The starting design is a 93-residue minibinder that rests its second and third helices against the target, a peptidase M15A C-terminal domain-containing protein from a marine sediment metagenome.

Target sequence: MSTKESINDFQISRNFNLREFISPDNDEVKIDYRLVVICERLRRELDTPIIVTSGYRTKAHNKRVGGSKNSYHIEGLAADMIAKGVSLRKLFIKATKIKGVGGLGWYQDSHIHIDLRKNRVYWIKLKNEPIKYFEHFVGAISYYSAKTIAKIIL

Starting binder sequence: MRRRRRRSRSSRRSLRRRVNELIDEVSESVRILIERHVDVTDDFLRRFAESYADEVEELSDDEDLEAAIEDAEFFLSDIERVNDYRRRRRRRR

Predicted starting complex, target first:
């Protein structure tokens, strides 16, 4: 019954421990320091805890949660997160201003996804809607607003 | 209050020098840890040390350099704590 929990209890920055990025199915973890820098910058600029809801994923776990076959989570290059006491809208907007953020996904009422892919891309996942991708911030925000305003009107 | 951001050539050179030292210290500490504990998750340690070096070489802002220094110091402190705990358990009691 060998486990590696002790090695994964490892402070890797001022506010983040390696354990926060572990795949929940085992004790494996991979993480790129650039992702930690982004998390720390978000923590500092929002002045509130950033809660990593999903970090590294094994291939098995990624498949189980319906993740893409080529998910950046599998390589330790992505994190899903929320910010304590801060709306997902505010977290999403702040993340657009952080150097190094490539993929930036907003899952309505759930979390924000950040990854280190080379080229910036945005997406919005609304309840009962397919994911919609955008190359520009304004497109993503306009889509979110249009869908949510239409609900209020209707 | 907190310190105000001021342009200082001397202060920036000091931060850069410290970060450059930490690149080497992080890499060396990881190398030693891997040599002593072969079954550590080598992918994590190697990737973290490499990505630390790559990232901090591109940093130029003082706040970013200060943060990178703090991060490495937390990391190195935990390596030292783990190594010290294991030595005490083996030799003293």
């Amino acid at each position: 019954m060998s486990t590696k929990e002790s090695i994964n209890d490892f402070q890797i920055s001022r506010n983040f421990n390696l354990r926060e990025f572990i795949s929940p199915d085992n004790d494996e973890v991979k993480i790129d320091y650039r992702l930690v820098v982004i998390c720390e910058r978000l923590r500092r600029e929002l002045d509130t805890p950033i809660i990593v809801t999903s970090g590294y994923r094994t291939k098995a776990h990624n498949k189980r949660v319906g993740g893409s076959k080529n998910s950046y989570h599998i390589e330790g290059l992505a994190a899903d997160m929320i910010a304590k006491g801060v709306s997902l809208r505010k977290l999403f907007i702040k993340a657009t201003k952080i150097k190094g953020v490539g993929g930036l996904g907003w899952y309505q009422d759930s979390h924000i996804h950040i990854d280190l892919r080379k080229n910036r891309v945005y997406w919005i996942k609304l309840k009962n809607e397919p994911i919609k991708y955008f190359e520009h911030f304004v497109g993503a925000i306009s889509y979110y607003s249009a869908k949510t305003i239409a609900k209020i009107i209707l | 209050m907190r310190r105000r951001r001021r342009r200082s050539r001397s202060s920036r050179r000091s931060l850069r020098r410290r970060v450059n030292e930490l690149i080497d210290e992080v890499s060396e500490s990881v190398r030693i840890l891997i040599e002593r504990h072969v079954d550590v998750t080598d992918d994590f340690l190697r990737r973290f040390a490499e990505s630390y070096a790559d990232e901090v070489e591109e940093l130029s802002d003082d706040e970013d350099l200060e943060a990178a220094i703090e991060d490495a110091e937390f990391f190195l402190s935990d390596i030292e704590r783990v190594n010290d705990y294991r030595r005490r358990r083996r030799r003293r009691r």

On helix 2, binder F44 and F48 cover a hydrophobic patch that includes target I12, while S51, Y52 and E55 gather around target Y33. On helix 3, binder F75, D78 and I79 meet target F10, and D71 hydrogen-bonds to target Y33 and the R14 backbone. Binder E63, D64 and E70 form salt bridges with target R44, R41 and R14, respectively. All structures and binding outcomes here come from computation, and none from measurement. Mutations always refer to the binder, and each mutant is built on the running best, initially the starting design.

## Mutant 1

If E55F, D64N and E70G are made, binding is likely to be much poorer. The mutations remove the acids paired with target R41 and R14 and put a ring beside target Y33 and R34. Losing the salt bridges may matter, but the mutant has no reliable pose to confirm this.

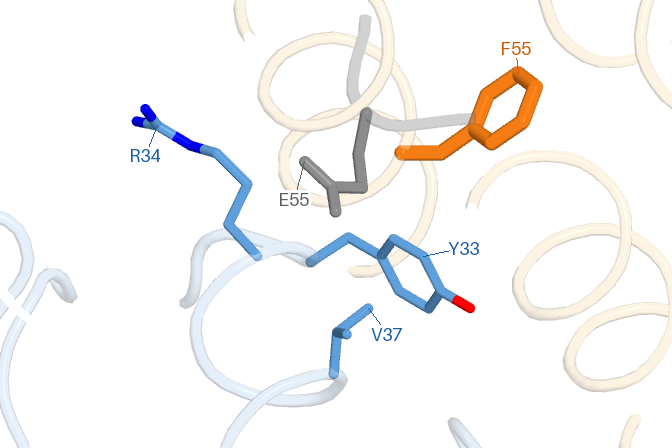
E55F laid onto the starting pose near target Y33, R34 and V37, with the old side chain gray, the new one orange and target residues blue. Here and below, any dashes link polar atoms that lie close in one sampled model; the text counts only contacts that most of the models share.

## Mutant 2

D39S, F48Y and E70R are predicted to be strongly detrimental. Loop residue D39 has no lasting contact to lose, and Y48 adds a hydroxyl to the ring beside target I12 and Y33. R70 faces target R14 with a like charge, so repulsion is plausible, though the binder's placement is uncertain.

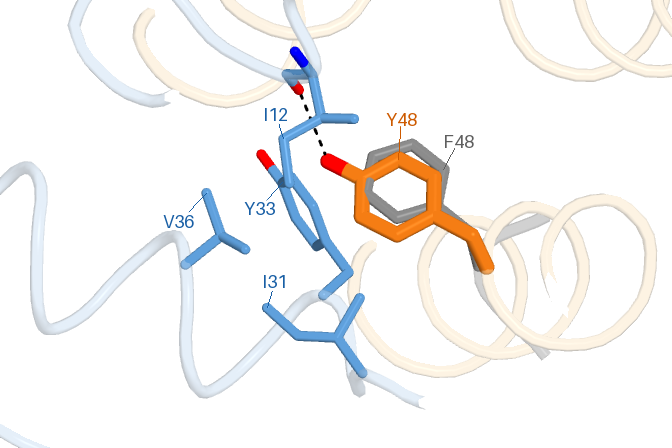
F48Y with target I12, I31, Y33 and V36.

## Mutant 3

Carrying V40K, F48L and D64Q, the binder is greatly impaired in predicted binding. A charge replaces the valine touching target I7, the ring against target I12 and Y33 is lost, and the partner of target R41 becomes neutral. With no dependable pose, these effects cannot be separated.

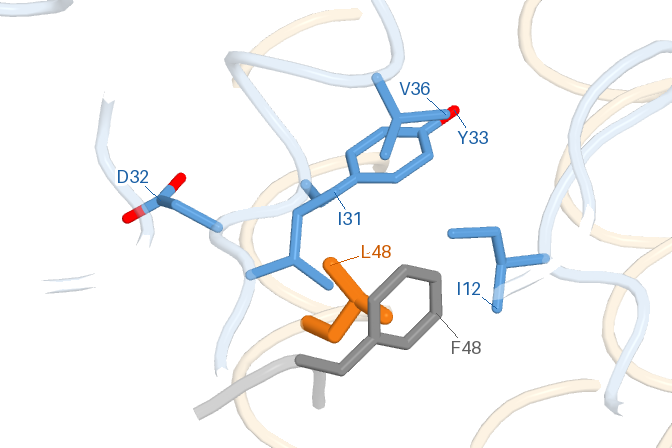
F48L laid onto the starting pose near target I12, I31, D32, Y33 and V36.

## Mutant 4

Following S51N, Y52V and D64W, the modelled complex is far less stable, and its geometry is unresolved. The first two mutations alter helix 2 where it meets target Y33. The third trades the salt bridge to target R41 for a bulky, uncharged ring.

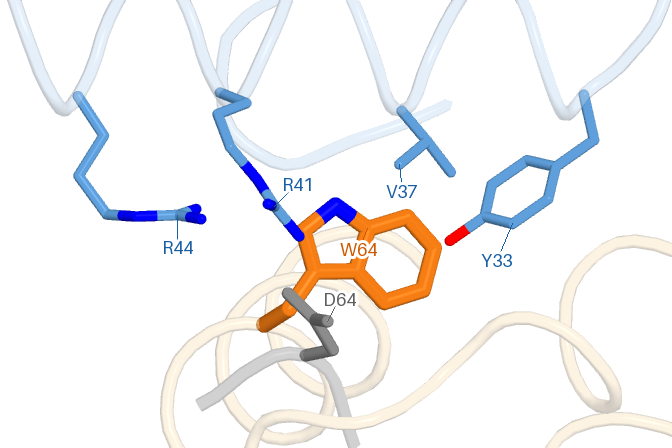
D64W laid onto the starting pose near target Y33, V37, R41 and R44.

## Mutant 5

S51Y with F75N gives a probable large impairment. Tyrosine replaces a small residue hydrogen-bonded to the target Y33 backbone, and asparagine replaces a ring lying against target F10. Crowding and lost hydrophobic contact are both possible, but no credible pose emerges.

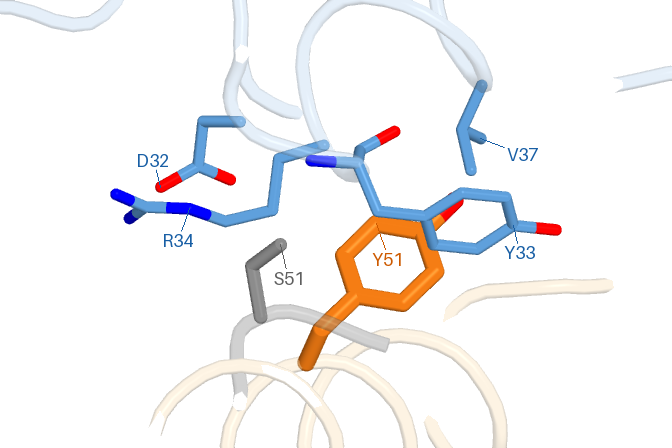
S51Y laid onto the starting pose near target D32, Y33, R34 and V37.

## Mutant 6

Here D43N, E58R and R81Y are examined. Predicted binding is sharply diminished, and the binder cannot be placed with confidence. D43 and E58 only graze target K30 and K99, and R81 has no consistent partner, so the old contacts do not explain the loss.

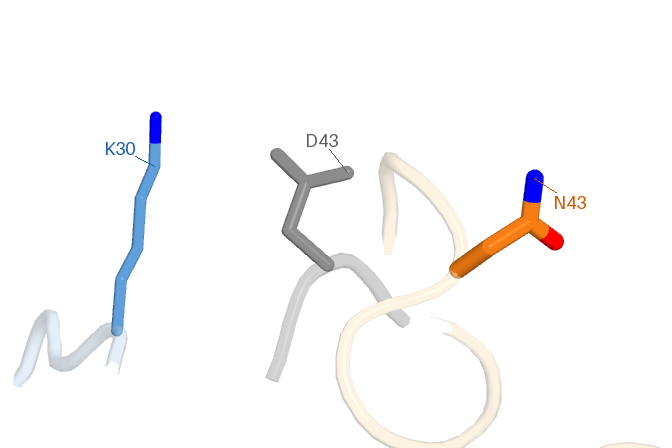
D43N laid onto the starting pose near target K30.

## Mutant 7

If R47Y and F75V are made, binding is likely to be poorer. Binder R47 gives up its salt bridge to target E75, and valine offers target F10 less surface than phenylalanine does. The pose is too uncertain to show which matters.

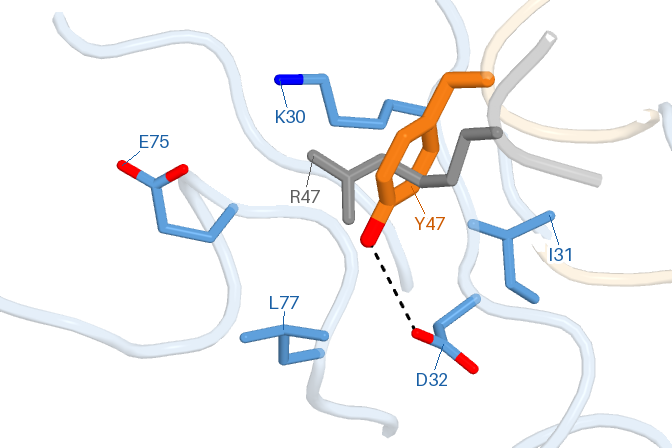
R47Y with target K30, I31, D32, E75 and L77.

## Mutant 8

The D43E, E55K and D78H mutant is computed to be much worse, with no trustworthy pose. E43 lengthens a peripheral acid, and H78 replaces a residue hydrogen-bonded to the target Q11 backbone. K55 brings a positive charge near target R34, which may repel it.

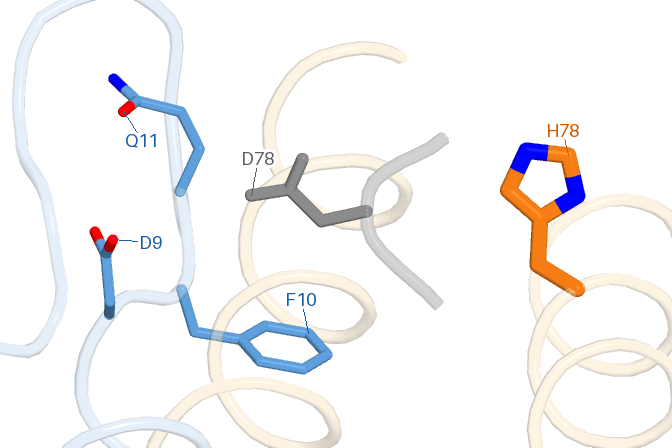
D78H laid onto the starting pose near target D9, F10 and Q11.

## Mutant 9

Carrying R47H and E55M, the binder is severely impaired in predicted binding. Histidine is shorter than arginine and mostly neutral, so it is a poor partner for target E75. Methionine removes the charge beside target Y33 and R34. No settled pose is available to test either effect.

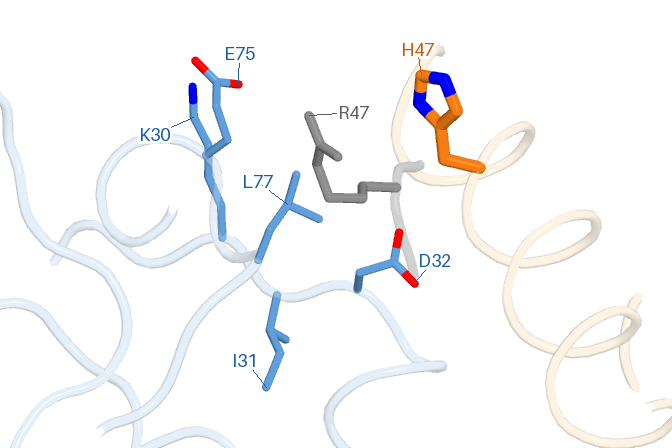
R47H laid onto the starting pose near target K30, I31, D32, E75 and L77.

## Mutant 10

Following V40P and E55Y, the modelled complex is far more stable. Y55 keeps the glutamate's contacts with target Y33 and R34, extends to V37 and hydrogen-bonds to R41. P40, at the start of helix 2, leaves target I7, which binder F44 now reaches while releasing I31. Binder S51 and E63 lose packing against target Y33 and R44, respectively.

Tyrosine's ring and hydroxyl plausibly suit this partly hydrophobic, partly charged surface, although proline may also contribute. Both mutations are carried forward.

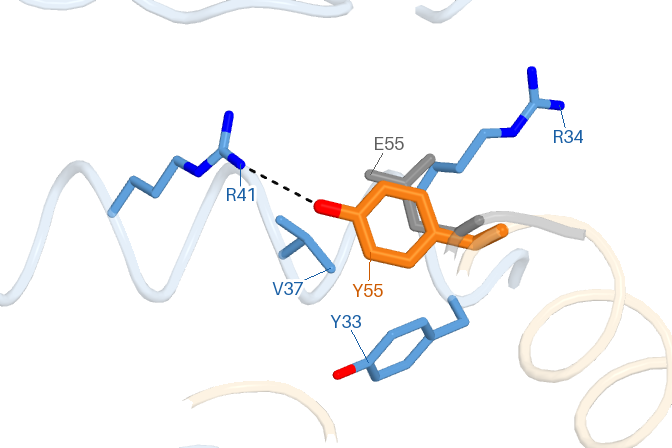
E55Y with target Y33, R34, V37 and R41.

## Mutant 11

T41H, F44A and F48Y together give a probable improvement. Y48 retains target I12, I31 and Y33, adds D32 and V36, and hydrogen-bonds to the I12 backbone. A44 keeps target V29 but gives up I7 and L18, and H41, like the threonine, makes no persistent contact. Binder Y55 loses its hydrogen bond to target R41, and binder F74 leaves target Q11.

F48Y also appears in the much weaker mutant 2, so any benefit seems to depend on context, perhaps on room freed by A44 one turn away. This mutant becomes the running best.

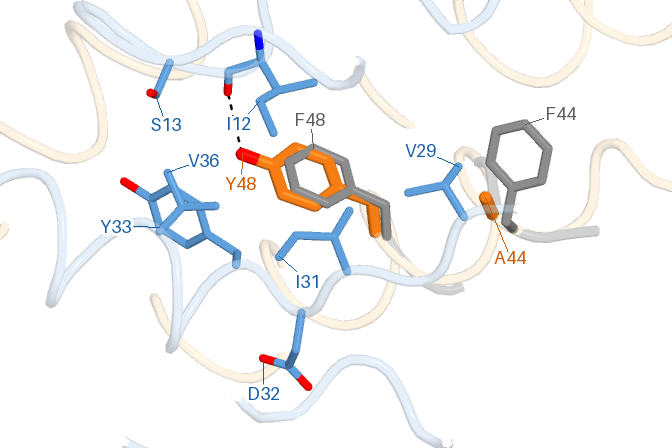
F48Y and F44A with target I12, S13, V29, I31, D32, Y33 and V36.

## Mutant 12

Here L45E, Y48F and F75V are examined. Predicted binding is greatly diminished, and the binder adopts another pose. Position 45 moves from target I7 to F10, setting an acid against a ring. F48 lacks the hydrogen bond to target I12, and position 75 abandons target F10 and I12 for Y33 and V37. The mutations may jointly undo the anchoring around F10 and I12.

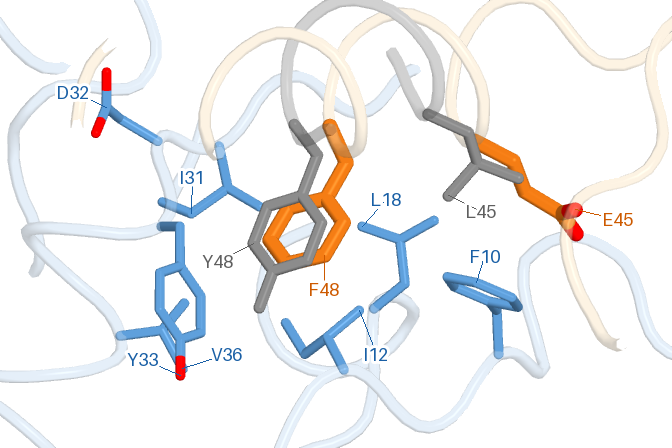
Y48F and L45E with target F10, I12, L18, I31, D32, Y33 and V36.

## Mutant 13

If E70A, F74W and R81F are made, binding is likely to be much poorer. Alanine cannot keep the salt bridge to target R14. In a rearranged complex, position 74 leaves target S13 and R14 for E40 and R44, while the previously unengaged position 81 meets R14. Helix 3 may need its original hold around R14 to stay in register.

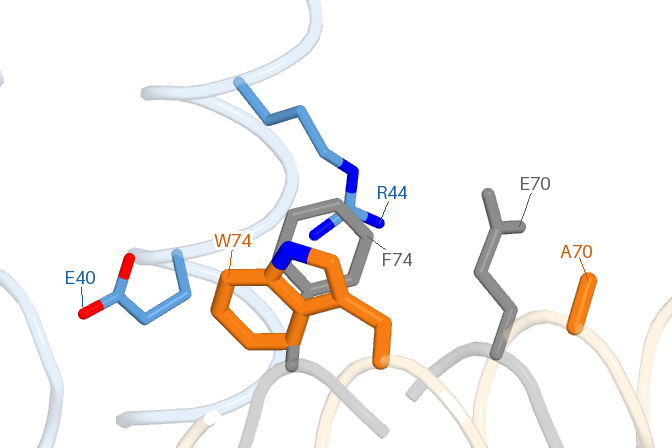
F74W and E70A near target E40 and R44, with the old binder laid onto the new pose.

## Mutant 14

A44G, S51V and R81A are predicted to be highly detrimental. G44 only brushes the region around target V29, and glycine tends to destabilize helices. V51 touches target D32, Y33 and R34 but lacks the serine's backbone hydrogen bond, and position 81 stays unengaged. The binder shifts, bringing its V38 to target I7 and pulling Y48 away from target I31, D32 and V36, which may account for the loss.

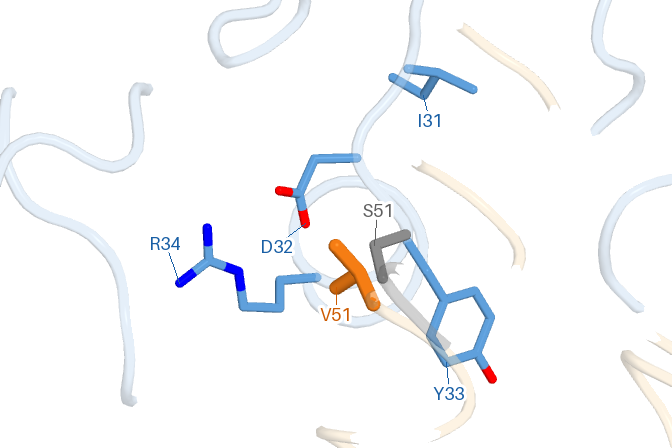
S51V with target I31, D32, Y33 and R34.

## Mutant 15

Carrying Y48F, D71N and D78W, the binder is impaired in predicted binding. F48 keeps the tyrosine's packing, and N71 removes a like charge near target E40 while still bonding to Y33. W78 reaches target F10, I12, L18 and I31, but the pose shifts, and binder F75 and I79 lose target I12 and F10, respectively.

The hydrogen bonds to the backbone of target I12, R14 and Q11 all disappear. New contacts, including a restored salt bridge from binder R47 to target E75, apparently do not compensate.

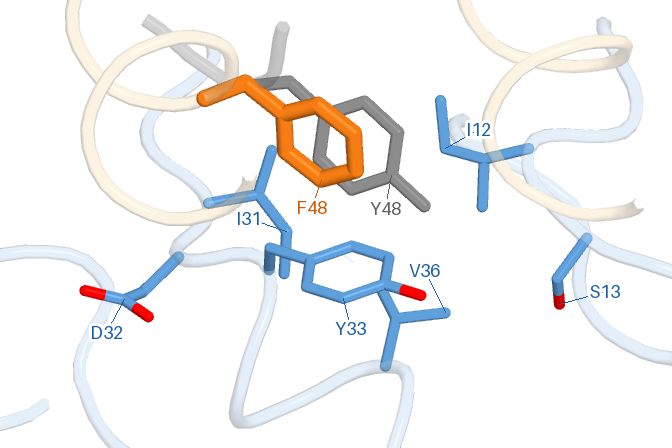
Y48F with target I12, S13, I31, D32, Y33 and V36.

## Mutant 16

Following S51H, Y52M and E70Q, the modelled complex is more stable. H51 stays against target D32 without the hydrogen bond to the Y33 backbone, and M52 preserves contact with Y33. Q70 holds target R14 by a hydrogen bond in place of the salt bridge, suggesting that charge is not essential there.

Elsewhere, binder H41 gains target L18 and F74 regains target Q11, while Y55 leaves target R34. The gain cannot be assigned to one mutation, and all three are kept.

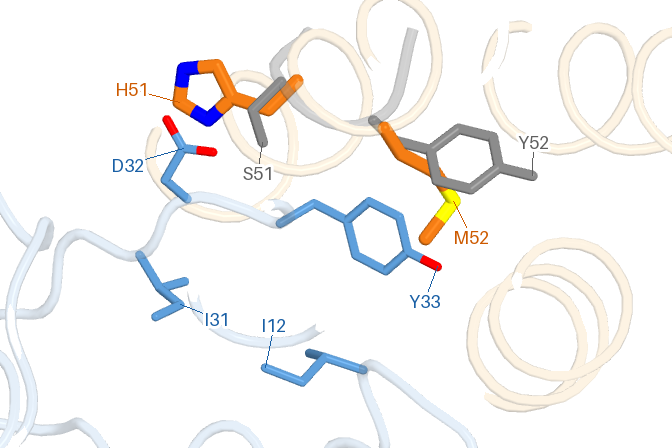
S51H and Y52M with target I12, I31, D32 and Y33.

## What the predictions favor

The overall best is mutant 16, which carries V40P, T41H, F44A, F48Y, S51H, Y52M, E55Y and E70Q. It has a confidently modelled interface and is predicted to bind far better than the starting design.

Final binder sequence: MRRRRRRSRSSRRSLRRRVNELIDEVSESVRILIERHVDPHDDALRRYAEHMADYVEELSDDEDLEAAIQDAEFFLSDIERVNDYRRRRRRRR

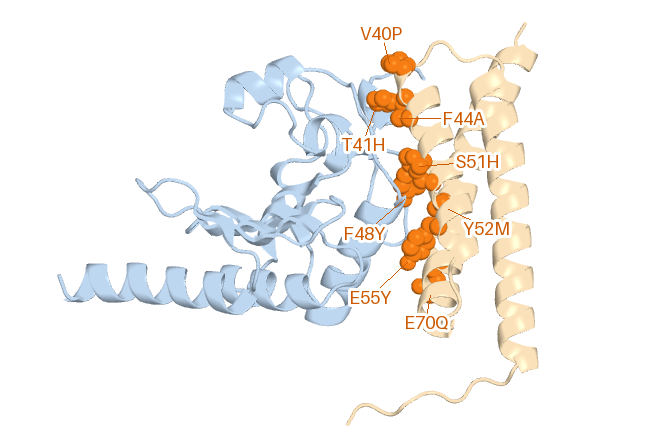
The final complex, with the target pale blue, the binder pale orange and side chains that differ from the start as orange spheres.

On helix 2, the predictions favor tyrosine at binder position 48, filling the patch around target I12, I31 and V36 and bonding to the I12 backbone, with a small alanine at 44. Binder M52 and Y55 supply nonpolar surface for target Y33. Histidines fit the edges: H51 meets target D32, and H41 ultimately covers target I7, L18 and V29 and hydrogen-bonds to N8 and the D27 backbone.

Target F10 appears to want hydrophobic neighbors, provided by binder L45, F75, I79 and V82. Along helix 3, the favored design has D71 and D78 bonding to the target backbone, F74 lying along target Q11, S13 and R14, a hydrogen-bond acceptor at 70 for target R14, and an acid at 64 for target R41.

The predictions disfavor positive charges facing the target's arginines, smaller or polar residues at binder position 75, glycine at 44, and tryptophans at 74 or 78 that accompany a displaced pose. Because every mutant combines mutations, these preferences are inferences about combinations, and no single substitution is tested alone.